Scientist: The target is a DUF2695 domain-containing protein from Arthrobacter: MDDQQVPDIEGQLRLLSDQLTLPKPGECLLCYTYRMLEFGCNGLIWARHYRDLMAPRATGLEARLAAKGGYCDCEIFANGYEPNADLWDPGGYCAEHQPDPLPPCQQVRRGSTQPCRLWRPRWRPPGGRVYRWW

The starting nanobody, numbered sequentially like the target, is: EVQLQASGGGFVQPGGSLRLSCAASGATFGVLIMGWFRQAPGKEREFVSAIFRKSGDGHYYADSVKGRFTISRDNSKNTVYLQMNSLRAEDTATYYCAWLTLESSGEYKVYWGQGTQVTVSS

Structure prediction before any mutation:
């Protein structure tokens, strides 16, 4: 790590931040966004950061995520996608279980915004809501 | 927008200790790195220490303070601390905290606190 004095202090902080926020090679949008949530959720900042670096032609990303209820980075997981339980279980529903950590991303093709196999779309129940009025 | 308040500076003899605090108010979403810098009169501001906001991640120190200073954080209070032990005259400076965020625009922004003076008598 850089222990040396640098004249552009703000530039040094930005370089260190880039190391923290760069997607890994082959990393899918969801694995990236999931691990970035520890830094917080403010709109789609992580999903857009991924797109700008890894999939710049995916200009419809925000609309696709919103169609699945993902208006911010955390809603992507609350509404749109869930862990593939066949591969891992992040836990968090029981204090007596230790959650599985996020496994290594199973990777996607360059330019893709699709999830890897660690994720699957949340199932939407068939049928409609019963709307009751007088 | 983040506003930072640094405190804990003072007058201390060589070999003494001080604990600096930097508390943030306002929105802290997107904060990545929280750090301390110092500036002695007539010198450029220099890096002292930094800590990632993410739990379990790295702590960084300038060579001149390794082993003597310890950075820590309390994310529930939006506060970062610098425990300064074995203070020396050359540690005399105004100490500034800085927090780096990734803004919703996709741009990085650095927020600076007001300085707190540390004076170590020779």
């Amino acid at each position: 790590m850089d222990d040396q004095q640098v004249p552009d202090i703000e530039g040094q902080l930005r370089l260190l931040s880039d190391q923290l926020t760069l997607p890994k090679p082959g990393e899918c949008l969801l694995c990236y966004t999931y691990r970035m949530l520890e830094f917080g959720c403010n709109g789609l900042i992580w999903a857009r950061h991924y797109r700008d670096l890894m999939a710049p032609r995916a200009t419809g990303l925000e609309a696709r995520l919103a169609a699945k209820g993902g208006y911010c980075d955390c809603e992507i997981f609350a509404n749109g996608y869930e862990p593939n339980a066949d591969l891992w279980d992040p836990g968090g529903y029981c204090a007596e279980h230790q959650p599985d950590p996020l496994p290594p991303c199973q990777q996607v093709r360059r330019g893709s915004t699709q999830p890897c196999r660690l994720w699957r779309p949340r199932w939407r129940p068939p049928g409609g809501r019963v709307y009751r009025w007088w | 927008e983040v506003q930072l308040q640094a405190s804990g500076g003072g007058f201390v003899q060589p070999g003494g200790s001080l604990r600096l605090s930097c508390a943030a108010s306002g929105a802290t979403f997107g904060v990545l790195i929280m750090g301390w810098f110092r500036q002695a009169p007539g010198k450029e501001r220099e890096f002292v220490s930094a800590i990632f906001r993410k739990s379990g991640d790295g702590h960084y120190y300038a060579d001149s303070v390794k082993g003597r200073f310890t950075i820590s954080r309390d994310n529930s209070k939006n506060t970062v601390y610098l425990q300064m032990n074995s203070l020396r005259a050359e540690d005399t400076a105004t100490y500034y905290c800085a927090w780096l965020t990734l803004e919703s625009s996709g741009e990085y922004k650095v927020y600076w606190g007001q300085g707190t003076q540390v004076t170590v008598s020779s």

Colleague: All structures and effects on binding here come from computation, not experiment.

Scientist: The first variant has L32N and S104A. Leu32 in CDR1 rests against target Thr21, Phe39 and Trp46, while Ser104 in CDR3 hydrogen-bonds through its backbone to target Arg48. What happens?

Colleague: The pair is predicted to diminish binding. Its placement on the target is too uncertain to describe contacts, though polar asparagine may suit that aromatic patch poorly.

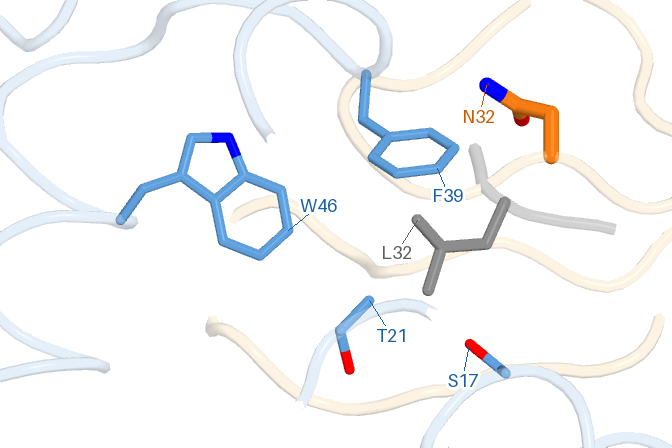
L32N near target Thr21, Phe39 and Trp46, with the old side chain gray, the new one orange and target residues blue. Throughout, dashed lines are the polar contacts of just the one model drawn; the text counts only contacts that most of the models share.

Scientist: Back on the starting design, what about R53A and L102F? Arg53 in CDR2 grazes target Phe39; Leu102 in CDR3 meets target Trp46 and His49.

Colleague: They are predicted to boost binding, and both carry forward in the running best. Ala53 makes no lasting contact, while Phe102 keeps leucine's partners and adds target Ile45. The broader ring may cover that helix better, but removing arginine could also contribute.

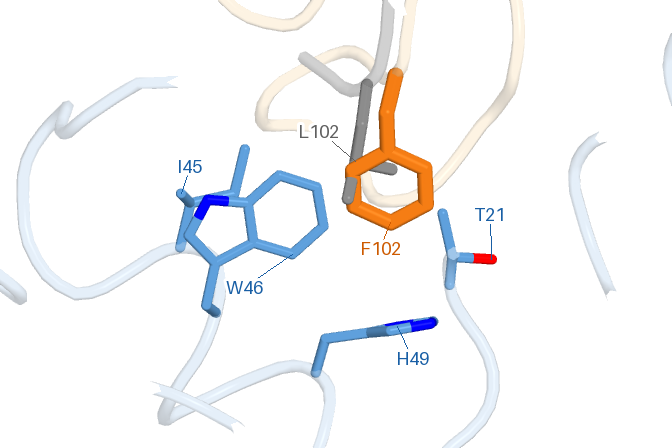
L102F beside target Ile45, Trp46 and His49.

Scientist: Next come F29I and Y108F. Phe29 in CDR1 lies on the target's Gly40, Cys41 and Asn42 loop. Tyr108 in CDR3 contacts target Arg14, Ser17 and Thr21, hydrogen-bonding to Asp18 and Thr21.

Colleague: Predicted binding is about unchanged, so the running best stays. Ile29 touches only target Gly40. Phe108 loses the hydrogen bonds but still meets target Arg14 and Thr21, suggesting the hydroxyl is dispensable.

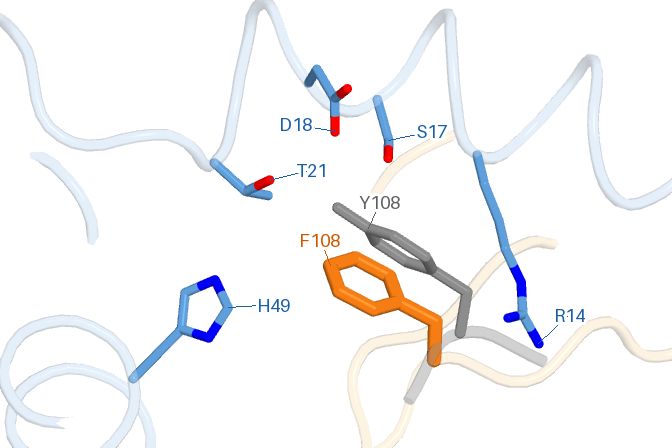
Y108F near target Arg14, Ser17, Asp18 and Thr21.

Scientist: And F52S, S55Y and Y108W? In CDR2, Phe52 leans on target Leu20 and Ser55 hydrogen-bonds to target Glu38. Tyr108 lies along the helix bearing target Asp18.

Colleague: That combination is predicted to destabilize the complex. Ser52 turns to target Glu38 and Phe39, Tyr55 rests on target Leu37 and Glu38, and Trp108 meets target Ser17 and Thr21 without hydrogen bonds. Losing nonpolar cover over Leu20 is one possible cost.

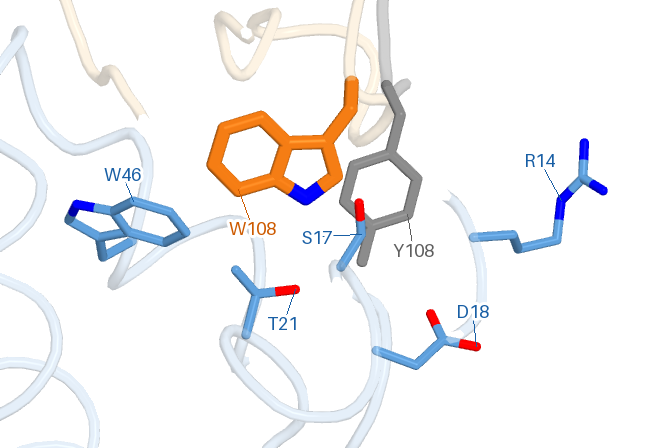
Y108W near target Ser17, Asp18 and Thr21.

Scientist: Suppose we take F29Q, I33M and S55F. Phe29 covers the target loop, Ile33 in CDR1 contacts target Leu16 and Ser17, and Ser55 bonds to target Glu38.

Colleague: These are predicted to diminish binding. Gln29 only skims the loop, Met33 shifts to target Leu20, and Phe55 finds no stable partner. All three give up their former contacts, so blame is hard to assign.

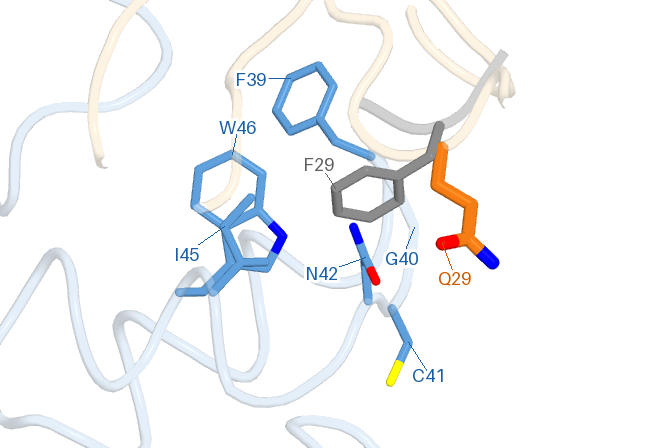
F29Q beside target Gly40, Cys41 and Asn42.

Scientist: What about F29N, I33L and L100G? Phe29 sits on that loop, Ile33 on target Leu16 and Ser17, and Leu100 in CDR3 on target Leu13 and Arg14.

Colleague: The complex is predicted to be destabilized. Asn29 hardly reaches the loop, although Leu33 adds target Leu20. Gly100 loses its contacts, probably leaving a gap over target Leu13, and binder Tyr108 trades its usual hydrogen bonds for one to that leucine's backbone.

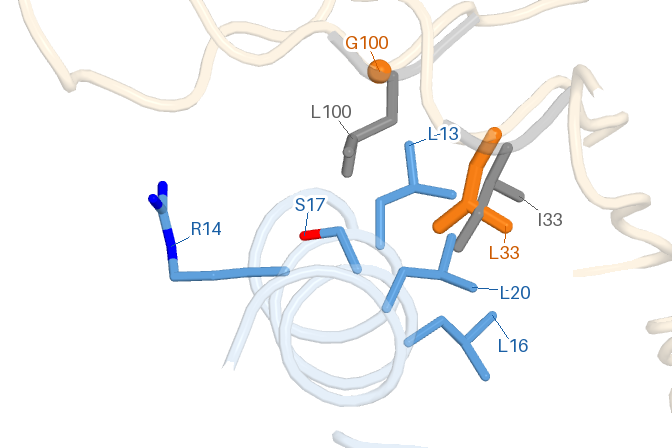
I33L and L100G near target Leu13, Arg14, Leu16 and Leu20.

Scientist: How do S55N and S104T fare? Ser55 has its bond to target Glu38, and Ser104 now just brushes target Ile45 and Arg48.

Colleague: They leave predicted binding much as it is. Asn55 has no persistent contact, while Thr104 settles against target Asn42 and Ile45. Either the loss and gain cancel or both positions matter little.

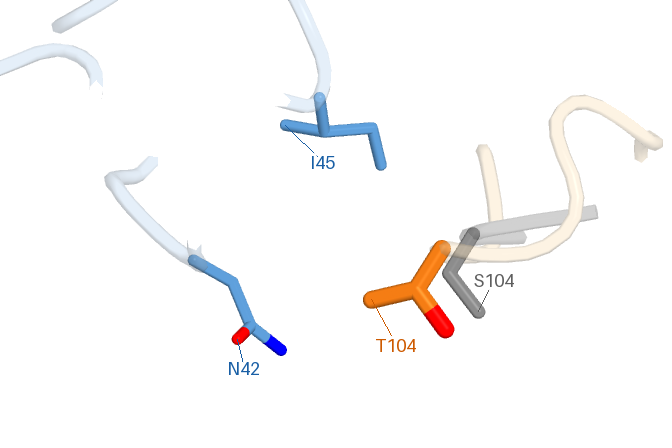
S104T beside target Asn42 and Ile45.

Scientist: Then F52L with Y108G? Phe52 covers target Leu20, and Tyr108 spans target Arg14 to Thr21.

Colleague: Predicted stability holds about level. Leu52 and Gly108 barely reach target Leu20 and Ser17, respectively. Binder Leu32 picks up target Ser17 and binder Phe102 picks up target Thr21, so neighbours may compensate for the missing tyrosine.

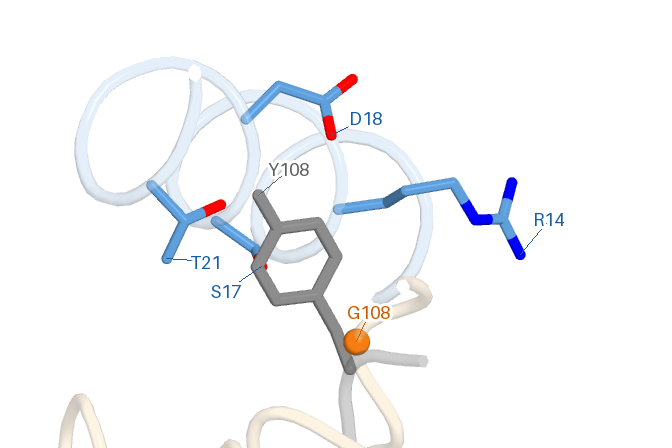
Y108G near target Arg14, Ser17, Asp18 and Thr21.

Scientist: Consider S55R and F102M. Ser55 bonds to target Glu38; Phe102 lies against target Ile45, Trp46 and His49.

Colleague: No real change in binding is predicted. Methionine keeps all three partners, so an aromatic ring seems optional. Arg55 forms a salt bridge with target Glu38 but approaches target Arg35, whose positive charge may offset the attraction.

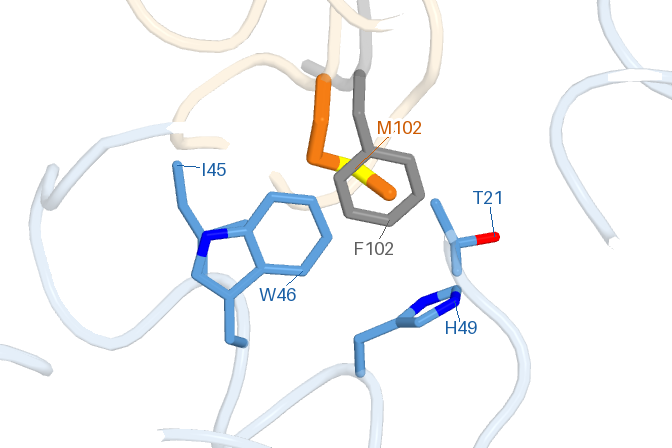
F102M beside target Ile45, Trp46 and His49.

Scientist: What of I33L and Y108N? Ile33 touches target Leu16 and Ser17, and Tyr108 bonds to target Asp18 and Thr21.

Colleague: Together they are predicted to diminish binding. Leu33 keeps only target Leu16, and Asn108 just a hydrogen bond to target Ser17. Since an earlier variant tolerates glycine at 108, I suspect the altered branching at 33, though nothing isolates it.

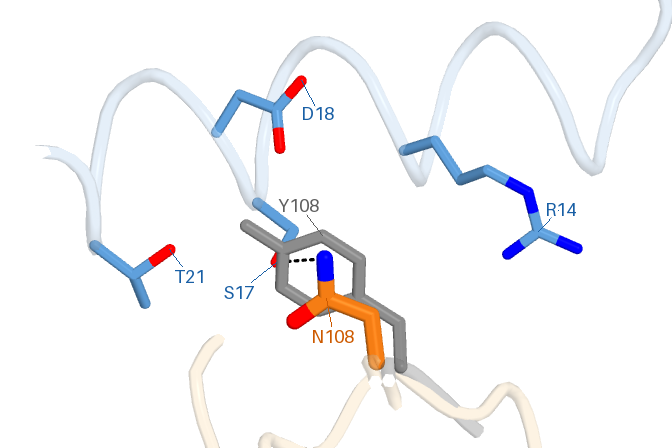
Y108N near target Ser17, Asp18 and Thr21.

Scientist: Now L32F, F52W and S104A. Leu32 contacts target Thr21 and Phe39, Phe52 meets target Leu20, and Ser104 grazes target Ile45 and Arg48.

Colleague: This variant is predicted to destabilize the complex greatly. Phe32 adds target Ser17, Trp52 adds target Leu16, and Ala104 remains marginal. Yet binder Lys54, Ser55 and Leu100 each lose a contact, so the larger rings may keep the surfaces from seating properly.

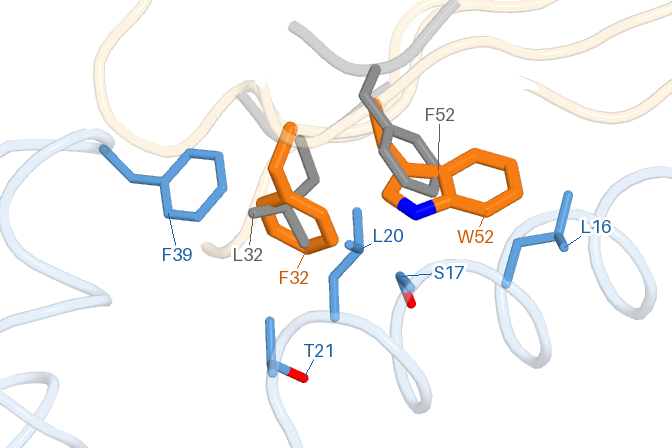
L32F and F52W among target Leu16, Ser17, Leu20, Thr21 and Phe39.

Scientist: And F29L with G30N, both in CDR1? Phe29 rests on target Gly40, Cys41 and Asn42, while Gly30 only skims target Phe39.

Colleague: These are predicted to stabilize the complex, and both enter the running best. Leu29 retains only target Asn42. Asn30 hydrogen-bonds to the backbone of target Phe39 and Gly40 and lies against target Trp46. Its amide plausibly anchors the loop, although leucine's share is unresolved.

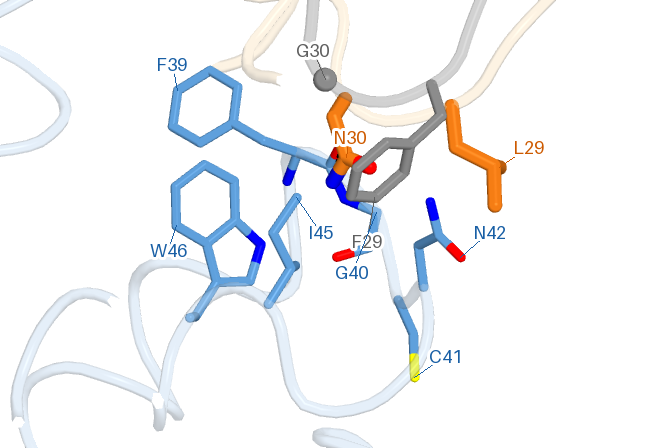
F29L and G30N near target Phe39, Gly40, Asn42 and Trp46.

Scientist: From there, what do L29N, N30D and E103N do? Leu29 touches target Asn42, Asn30 grips the target loop's backbone, and Glu103 in CDR3 brushes target Ile45.

Colleague: They are predicted to diminish binding sharply. Asn29 loses contact, Asp30 merely grazes target Asn42, and Asn103 stays peripheral. Aspartate's side chain cannot donate hydrogen bonds to backbone carbonyls as asparagine's can, which may explain much of the loss.

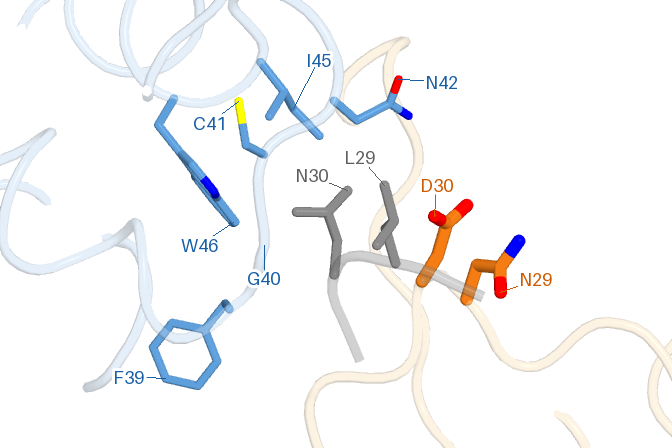
N30D and L29N near target Phe39, Gly40 and Asn42.

Scientist: How about L100V and Y108N? Leu100 now meets only target Leu13, and Tyr108 still bonds to target Asp18 and Thr21.

Colleague: Predicted binding hardly moves. Valine keeps Leu13 covered, while Asn108 hydrogen-bonds to target Asp18 and, through its backbone, target Arg14. A smaller polar residue apparently can serve on this polar stretch.

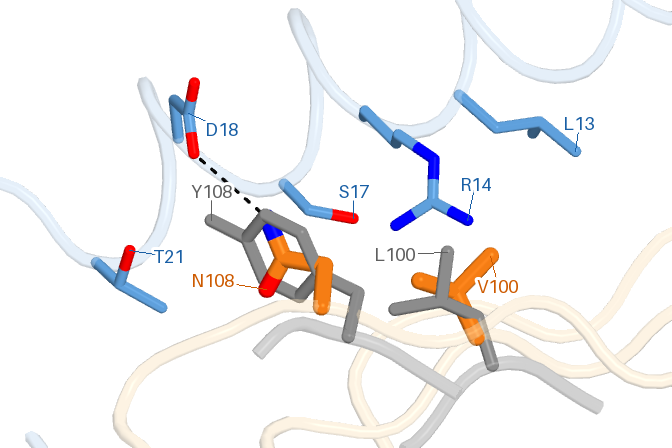
Y108N and L100V near target Leu13, Arg14, Ser17 and Asp18.

Scientist: Take K54R, L100V and F102L. Lys54 in CDR2 lies on target Glu38 and Phe39, Leu100 on target Leu13, and Phe102 on target Ile45, Trp46 and His49.

Colleague: The complex is predicted to be about as stable as the running best. Arg54 and Val100 preserve their contacts, while Leu102 drops target His49. Each keeps its chemical character, and the result cautions against crediting Phe102 alone for the earlier gain.

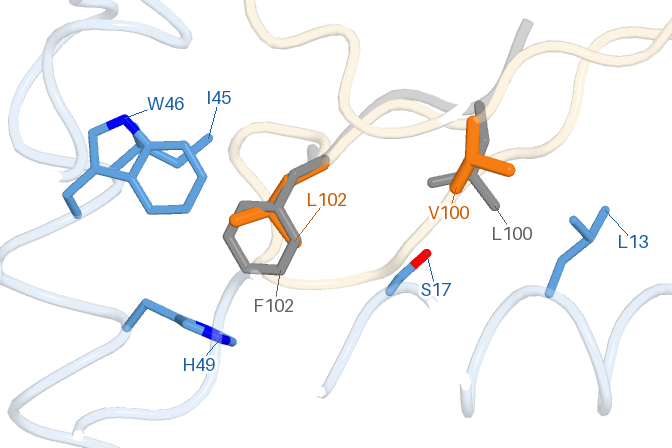
F102L and L100V near target Leu13, Ile45, Trp46 and His49.

Scientist: What about F52I, L100V and V110I? Phe52 contacts target Leu20, while Leu100 and Val110 in CDR3 share target Leu13.

Colleague: The trio is predicted to boost binding greatly, and all three join the running best. Ile52 bridges target Leu20 and Phe39, Val100 keeps target Leu13, and Ile110 spans target Glu10, Leu13 and Arg14. Since L100V appears in two neutral variants, closer packing by the isoleucines is the likelier cause, though their contributions cannot be separated.

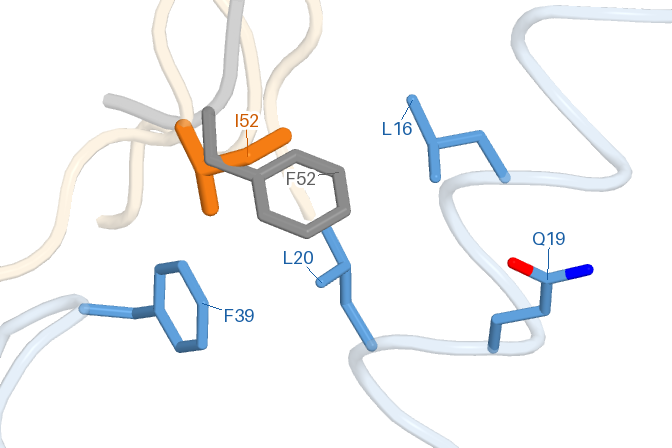
F52I near target Leu16, Leu20 and Phe39.

Scientist: Next are N30D and L32F. Asn30 bonds to the backbone of target Phe39 and Gly40 and touches target Ile45 and Trp46. Leu32 meets target Ser17, Thr21 and Phe39.

Colleague: Here the complex is predicted to be strongly destabilized. Asp30 holds no contact. Phe32 keeps leucine's partners, but binder Ile33 loses target Leu16 and binder Tyr108 loses bonds to the target backbone. Crowding may compound the loss of the amide.

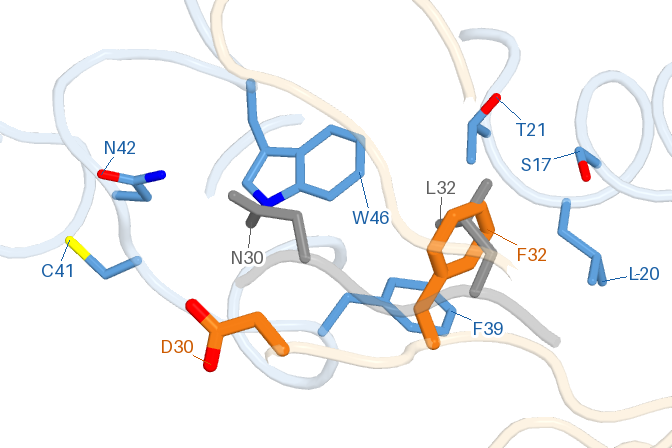
L32F and N30D near target Ser17, Thr21, Phe39 and Trp46.

Scientist: And N30D with S55G? Asn30 has those same backbone bonds, while Ser55 now barely reaches target Glu38.

Colleague: This pair is predicted to diminish binding. Asp30 hydrogen-bonds to target Asn42 instead, and Gly55 remains marginal. With so little changing at 55, the lost backbone bonds at 30 are the probable reason.

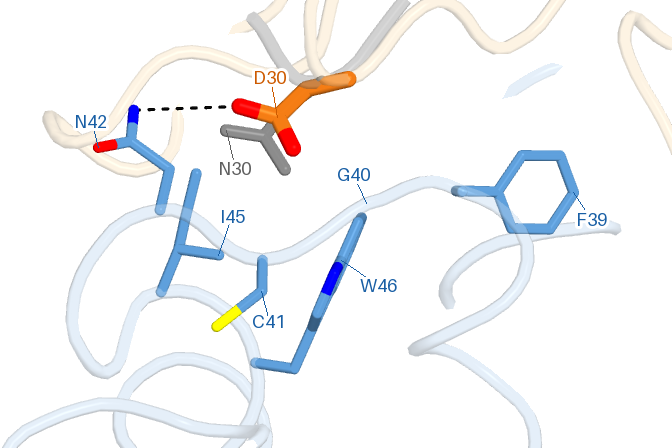
N30D beside target Phe39, Gly40 and Asn42.

Scientist: Which design comes out best overall?

Colleague: The one carrying F29L, G30N, F52I, R53A, L100V, L102F and V110I. It has a confidently modelled interface and is predicted to bind far better than the starting design: EVQLQASGGGFVQPGGSLRLSCAASGATLNVLIMGWFRQAPGKEREFVSAIIAKSGDGHYYADSVKGRFTISRDNSKNTVYLQMNSLRAEDTATYYCAWVTFESSGEYKIYWGQGTQVTVSS

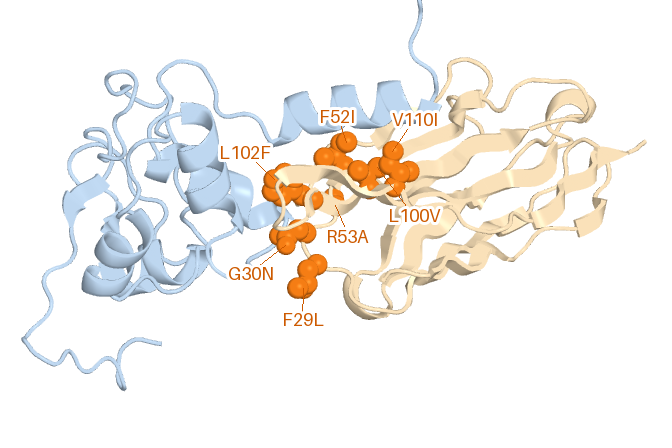
The final complex, with the target pale blue, the binder pale orange and side chains that differ from the start as orange spheres.

Scientist: So what does this target want from a binder?

Colleague: The predictions favor compact nonpolar side chains along the target helix bearing Ile9, Leu13, Leu16 and Leu20. Binder Ile33, Ile52, Val100 and Ile110 supply them, alongside the unvaried framework residues Phe37, Arg45 and Trp112. They also favor leucine at binder position 32 against target Phe39, asparagine at 30 to bond with the target loop's backbone, and a sizeable nonpolar residue at 102 against target Ile45 and Trp46. Position 29 does best with nonpolar residues, while 108 is fairly tolerant despite tyrosine's many contacts.

Because substitutions come in groups, the warnings are inferences. The predictions argue most strongly against aspartate at 30 and phenylalanine at 32. They also disfavor polar residues at 29 or 32, replacing Ile33, serine or tryptophan at 52, aromatic rings at 55, and glycine at 100.